Substitutions in an antibody Fv against methionine--tRNA ligase

Target, methionine--tRNA ligase: MERINYEDFKKVNLKIATIRSAINIDKSKNLIKLQIDLGTEERQILAGIKQYYKPEDLVGKQIVVVTNLKPATLMGEKSDGMLLAADIDGEPILLNLDKPVPPGTEVK

Starting Fv, with the heavy chain (HC) and light chain (LC) each numbered sequentially: VH: QVQLVQSGAEVKKPGASVKVSCKAFGYDFYLHVMHWVRQAPGQGLEWVGWIRGWNGITNYAQKFQGRVTMTRDTSISTAYMELSRLRSDDTAVYYCARQNITTFGLDIWGQGTMVTVSS VL: DIQMTQSPSSVSASVGDRVTIACRASESIFFLVNWYQQRPGKAPQLLIYAASFLQSGVPSRFSGSGSGTDFTLTINSLQPEDFATYYCQQDKNYIWTFGGGTKLEIK

Folding the sequences together gives this model.
Amino acid sequence: MERINYEDFKKVNLKIATIRSAINIDKSKNLIKLQIDLGTEERQILAGIKQYYKPEDLVGKQIVVVTNLKPATLMGEKSDGMLLAADIDGEPILLNLDKPVPPGTEVK
Amino acid sequence: QVQLVQSGAEVKKPGASVKVSCKAFGYDFYLHVMHWVRQAPGQGLEWVGWIRGWNGITNYAQKFQGRVTMTRDTSISTAYMELSRLRSDDTAVYYCARQNITTFGLDIWGQGTMVTVSS
Amino acid sequence: DIQMTQSPSSVSASVGDRVTIACRASESIFFLVNWYQQRPGKAPQLLIYAASFLQSGVPSRFSGSGSGTDFTLTINSLQPEDFATYYCQQDKNYIWTFGGGTKLEIK
């Protein structure tokens, strides 16, 4: 197992976001387009959770987001961040908080 | 019983200030954003601004910049809106409204406070 | 600021009719639209959030649709208690604006 320094971990910016809206991407088997609130800004991210989550169940949910990844384009849509999920044989299970926090709260 | 209770009606002269209070019951005031929305007689809704419960940061509609101040006291779950240099066209009902943390809509409204500005 | 243009400004309809109210944003606001009902002399009430989701306790005859710049509120099988003014509202980038309102009159 390769080990990292604490300073390497600190390079990854993790924040709590609240999902403002969610919509399936019709031409994609796996992608949902999310608008998220990070407290000081709103962003669009894409997440490969369509097979396991309905958009109506996502609005208002708080998620853990990597906020300092380089943006990507998937299926012609911009994604400016990545949500974190547990992965069980390709099934994403969203991480949850035991109580609500303000949008943009740092995860460390 | 989630509710918002506002202070009573005010009659003011032009040039005066008014401070309207809004007390919250039945929810975690600290985790929510409070909005102020006004409605002149016979007119539509007009957003004045918001204040965050947890940090007191505000955002005001451009029209009100320099004349409105929003504050809150989390120890008594109360938000305040003060509007200065009042004019006759500030005559309106002023509502406070809670932004829901899951829907983001204004799901709970105060009863409204009539502010009348007349000479 | 993002302008919200609401149409029509008023509409008359009969009980049982289907009524559609339109709202157009001056730029894309994705799905960040809420709809409110205001009965005479009362505070507004939230009907629809995130363009298409029903607020708890709102009858299923109400629905919302749209994305980007063009949004609609639809009332199926209009009831006498639906006499009210309806407002759309956007909140993109922490700044709120309301549409001008649509007054619904029941014949």

All structures and binding outcomes here were computed, and none was measured.

With LC L32E, the binder was predicted to grip the target worse than the starting design. The substitution put an acid in place of a hydrophobic side chain in CDR-L1. Neither design could be placed reliably on the target, so no contact explained the drop.

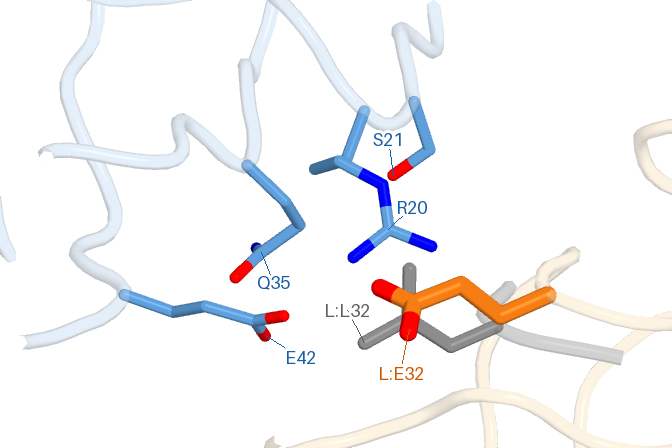
LC L32E with target R20, S21, Q35 and E42, showing the old side chain in gray, the new one in orange and the target residues in blue. Each close-up shows one of several predicted models, with close polar atoms joined by dashes; the text counts only contacts that most of the models share.

Upon substitution of LC Y49F, A50K and Y94N, the complex was predicted to form less readily. These removed a framework hydroxyl, added a positive charge to CDR-L2 and took an aromatic ring from CDR-L3. The binding geometry remained uncertain, and their effects could not be separated.

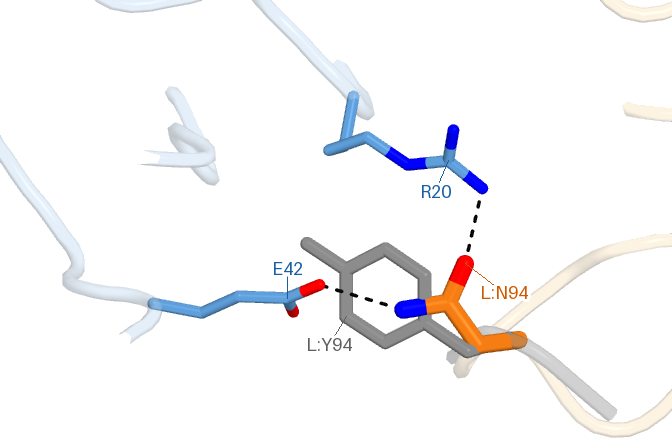
LC Y94N with target R20 and E42, with the old binder laid onto the new pose.

LC D91W was computed to be unfavorable for binding. A small acid in CDR-L3 became a bulky aromatic residue, but without a dependable model of the complex, the lost charge could not be told apart from the added size.

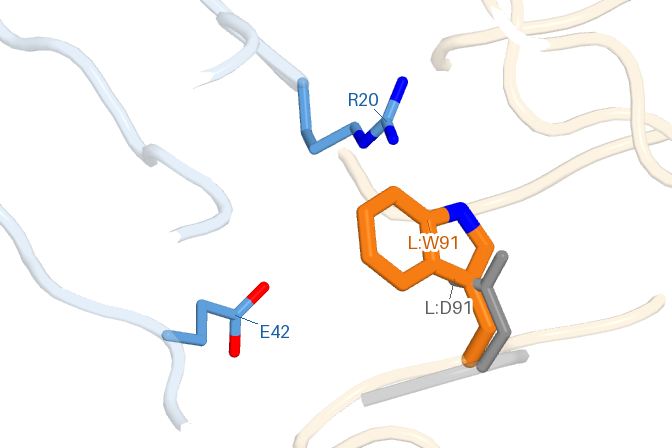
LC D91W with target R20 and E42.

The variant combining HC R52H with LC F31W and L32H was a weaker predicted binder than the start. It shortened a basic side chain in CDR-H2, while in CDR-L1 it enlarged a ring and made the neighboring position more polar. Its placement was too uncertain to suggest a cause.

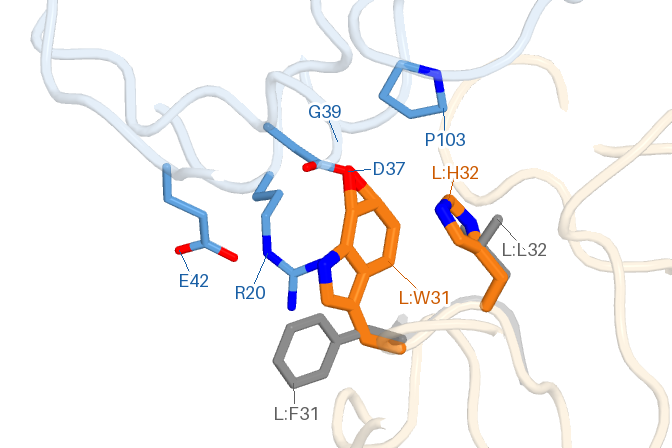
LC F31W and L32H with target R20, D37, G39, E42 and P103, with the old binder laid onto the new pose.

LC Y94N on its own weakened predicted affinity. There were again no trustworthy contacts to compare, but exchanging this CDR-L3 tyrosine for a small amide was costly even without LC Y49F and A50K.

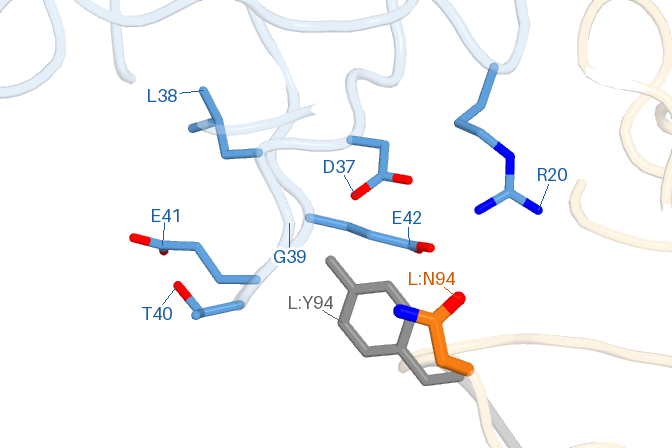
LC Y94N with target R20 and the stretch from D37 to E42.

With LC F30M, D91R and N93H, the modelled grip on the target was worse. A CDR-L1 ring became a flexible chain, and CDR-L3 took both a charge reversal and an imidazole. No settled binding mode emerged to show which mattered.

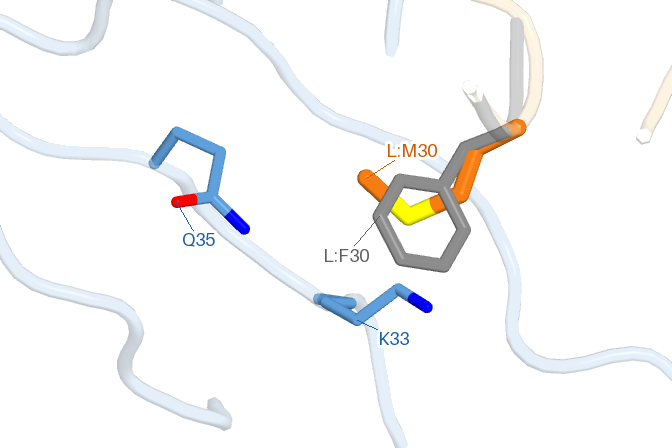
LC F30M with target K33 and Q35, with the old binder laid onto the new pose.

Upon HC R52H alone, the complex was expected to form less readily. Histidine has less reach than arginine and is mostly uncharged, either of which may have mattered in CDR-H2, though the contacts were unresolved. The starting design remained the best design so far.

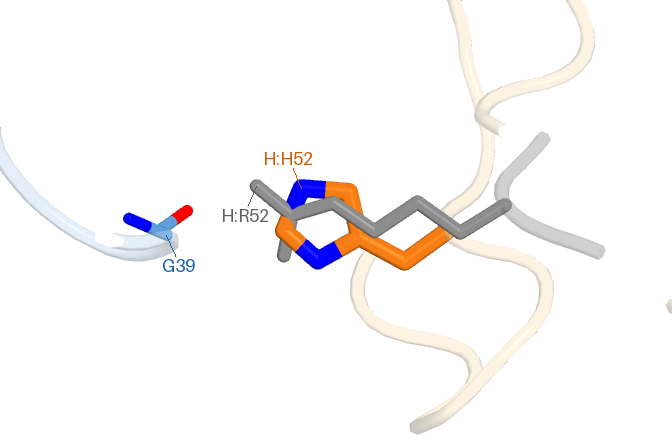
HC R52H with target G39.

HC T102L was strongly favorable for predicted binding and gave the new best design so far. With threonine at this CDR-H3 position the Fv had no well-defined place on the target. With leucine it did, and the new side chain lay against target G60, Q62 and P100. Leucine is longer and lacks a hydroxyl that needs a polar partner, so it probably covered the glycine backbone and proline ring more effectively and anchored the loop.

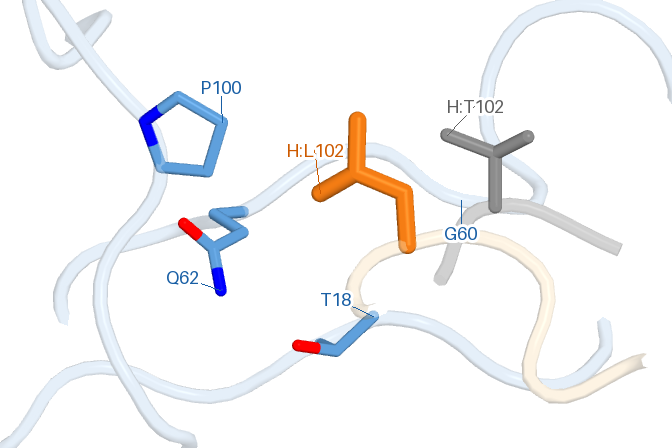
HC T102L with target T18, G60, Q62 and P100.

The LC D91E variant was a far weaker predicted binder than the best design so far and was dropped. Aspartate formed a salt bridge with target R20, and so did glutamate, so the contacts did not explain the loss. Possibly the extra methylene was hard to accommodate between CDR-L3 and the arginine. Keeping the charge was not enough.

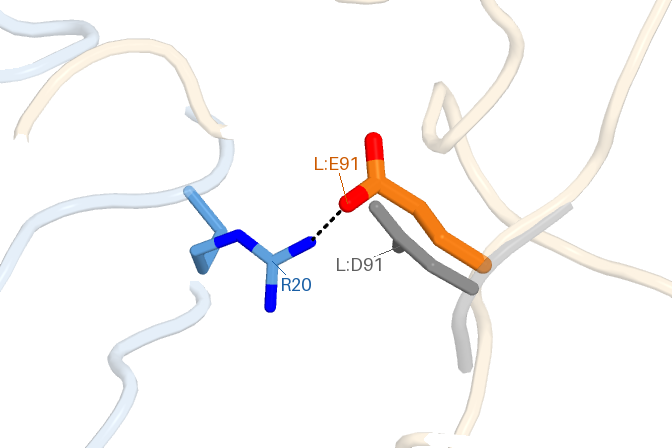
LC D91E with target R20.

LC F31Q improved predicted affinity and was carried forward alongside HC L102. The CDR-L1 phenylalanine had rested against target S21 and I23. Glutamine gave up I23, stayed against S21, and formed hydrogen bonds to S21 and the backbone of target A22. This piece of strand seemed to suit an amide, which can pair with polar groups that a phenyl ring merely covers.

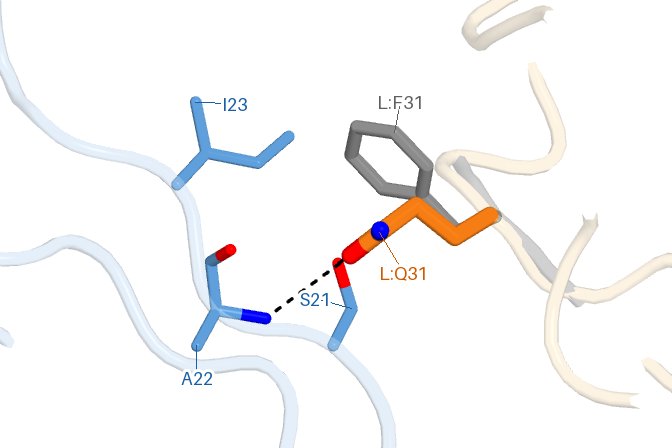
LC F31Q with target S21, A22 and I23.

With LC Y94E, the binder was predicted to grip the target far worse, so tyrosine stayed. Its ring had lain across target D37, T40, E41 and E42, and the residue had hydrogen bonded to D37 and the backbone of target G39 and E41. Glutamate held no lasting contact. LC Q31 also lost its packing against target S21, and LC N93 its backbone hydrogen bond to target E42, although LC D91 gained a backbone hydrogen bond to target R20. Losing the ring was the likely common cause with LC Y94N, and a negative charge beside this acidic stretch probably added to the cost.

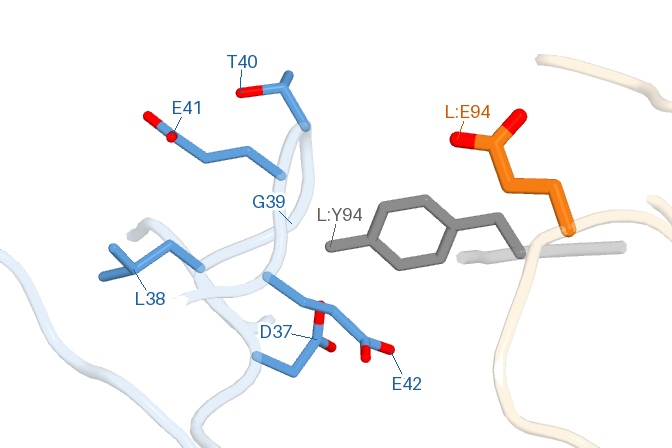
LC Y94E with target D37, L38, G39, T40, E41 and E42.

Upon HC R52E and L102I together with LC L32R, the modelled complex formed far less readily, and none was kept. Beforehand, HC R52 had touched target G39 and hydrogen bonded to its backbone, HC L102 had covered target G60, Q62 and P100, and LC L32 had leaned on target R20. Afterward the Fv could no longer be placed with confidence. Each substitution was a plausible cause: a carboxylate cannot donate hydrogen bonds as arginine does, isoleucine branches closer to the backbone than leucine, and a new arginine might repel target R20.

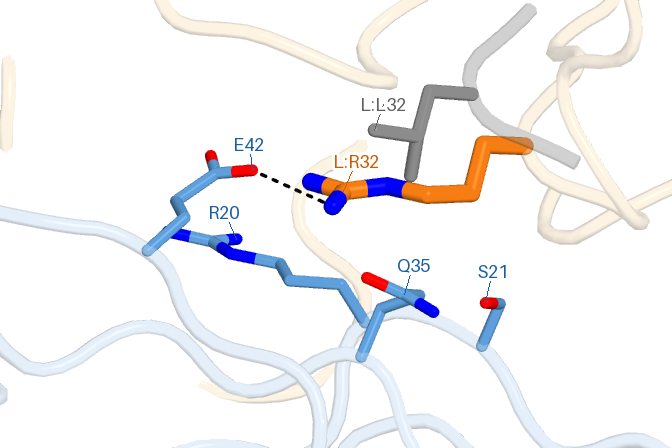
LC L32R with target R20, S21, Q35 and E42.

HC V33T and F104Y together with LC D91S were computed to be strongly favorable, and all three entered the best design so far. HC position 33, in CDR-H1, had no persistent target contact in either form. In CDR-H3, HC Y104 kept the phenylalanine's packing against target T18, R20 and D37 and added a hydrogen bond to D37. LC S91 replaced the salt bridge to target R20 with hydrogen bonds, including one through the backbone. The tyrosine hydroxyl plausibly suited the nearby acid, and a compact serine may have fitted beside the arginine more easily than the longer residues tried there. No substitution was tested alone, so the gain belonged to the set.

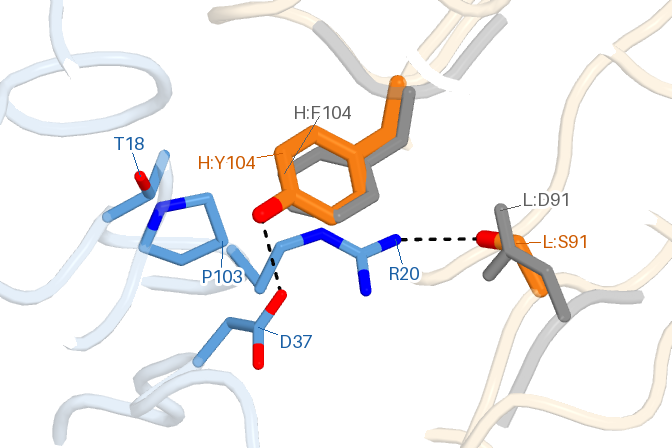
HC F104Y and LC D91S with target T18, R20, D37 and P103.

The LC L32E variant, made on this background, was about equal to the best design so far in predicted binding and was not adopted. Glutamate kept leucine's packing against target R20 and added a salt bridge, but it also sat near the like charge of target E42. Elsewhere, HC L102 lost contact with target G60, LC S91 lost its backbone hydrogen bond to target R20, and LC Y94 lost its bond to the target G39 backbone. Gains and losses appeared to cancel. The same substitution had hurt the starting design, so its effect depended on the surrounding sequence.

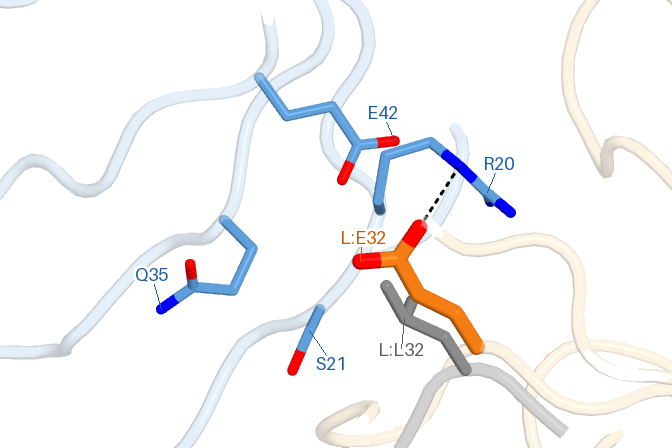
LC L32E with target R20, S21, Q35 and E42.

HC W54Y and L102T combined with LC F30G greatly weakened predicted affinity and were discarded. In CDR-H2, tryptophan had spanned target P102 and P103, whereas tyrosine reached only P102. Threonine at HC 102 retained target G60 but lost Q62 and P100. Glycine at LC 30 gave up the ring's contact with target Q35, and neighboring LC Q31 lost its bond to the target A22 backbone. All three side chains had shrunk, so reduced packing was the likely cause. The earlier result for HC T102L implicated the reversion, but its share here was unknown.

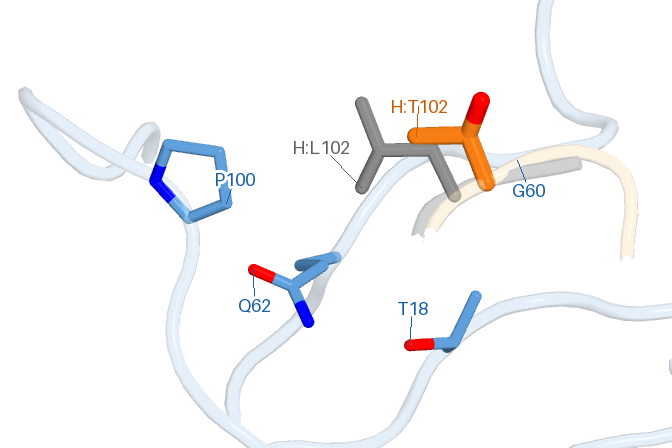
HC L102T with target T18, G60, Q62 and P100.

With HC I101L plus LC Q31N and K92R, the predicted grip was worse, and the best design so far stood. Leucine in CDR-H3 touched target P100 and V101 as isoleucine had, and either basic residue at LC 92 only grazed target E42. Asparagine at LC 31 kept the hydrogen bond to target S21 but lost the packing there and the bond to the target A22 backbone. This suggested that the shorter amide lacked reach, although the other substitutions may have contributed.

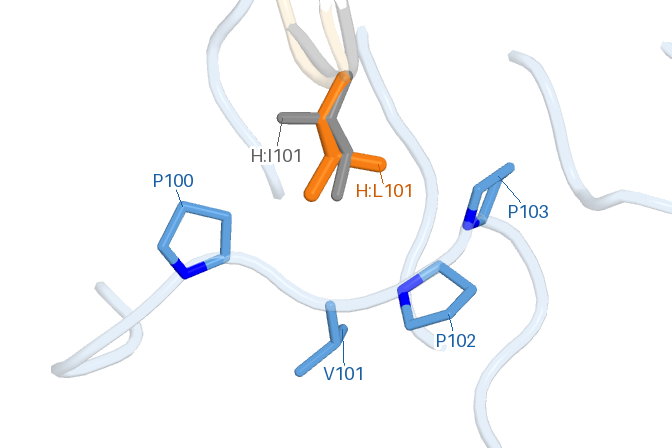
HC I101L with target P100, V101, P102 and P103.

Upon HC I101W, the complex was predicted to form far less readily, and isoleucine was retained. It had sat against target P100 and V101, while tryptophan touched only P100, and adjacent HC L102 lost its contact with target G60. The indole was probably too bulky for the site and disturbed the seating of CDR-H3.

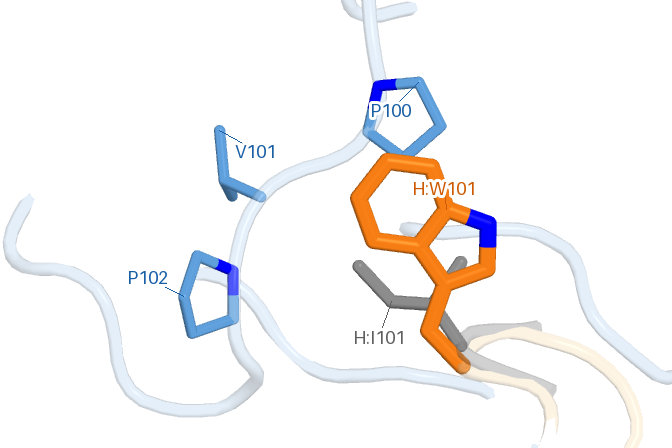
HC I101W with target P100, V101 and P102.

The best design overall carried HC V33T, T102L and F104Y with LC F31Q and D91S. It was predicted to bind far better than the start, and its interface was modelled with confidence.

Its sequence: VH: QVQLVQSGAEVKKPGASVKVSCKAFGYDFYLHTMHWVRQAPGQGLEWVGWIRGWNGITNYAQKFQGRVTMTRDTSISTAYMELSRLRSDDTAVYYCARQNILTYGLDIWGQGTMVTVSS VL: DIQMTQSPSSVSASVGDRVTIACRASESIFQLVNWYQQRPGKAPQLLIYAASFLQSGVPSRFSGSGSGTDFTLTINSLQPEDFATYYCQQSKNYIWTFGGGTKLEIK

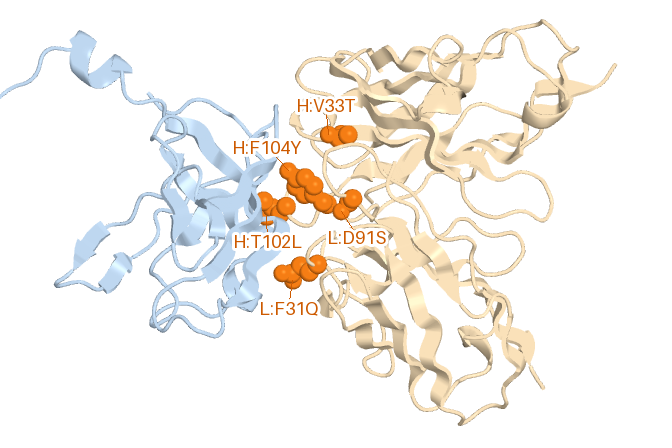
The whole final complex, with the target in pale blue, the binder in pale orange and the side chains that differ from the start as orange spheres.

Taken together, the predictions favored hydrophobic side chains of the appropriate size along the target loop from P100 to P103. Leucine at HC 102, reaching target G60, Q62 and P100, had the clearest support from a single substitution. Isoleucine at HC 101 covered target P100 and V101, HC L31 met target P102, and HC W54 spanned target P102 and P103.

On the polar surface, they favored residues that combined packing with hydrogen bonds. These were tyrosine at LC 94 along target D37 to E42, glutamine at LC 31 against target S21 and A22, and arginine at HC 52 against target G39. Around target R20 and D37, they favored tyrosine at HC 104 and a small serine at LC 91, though only as a set with HC T33. The remaining contacts came from LC L32 on target R20, LC F30 on target Q35, LC F53 on target E56 and V59, and a backbone hydrogen bond from LC N93 to target E42.

The predictions argued against threonine at HC 102, tryptophan at HC 101, histidine at HC 52, long side chains at LC 91, and asparagine or glutamate at LC 94. A salt bridge to target R20 did not by itself ensure better predicted binding, and side chain fit appeared to matter more there than opposite charge.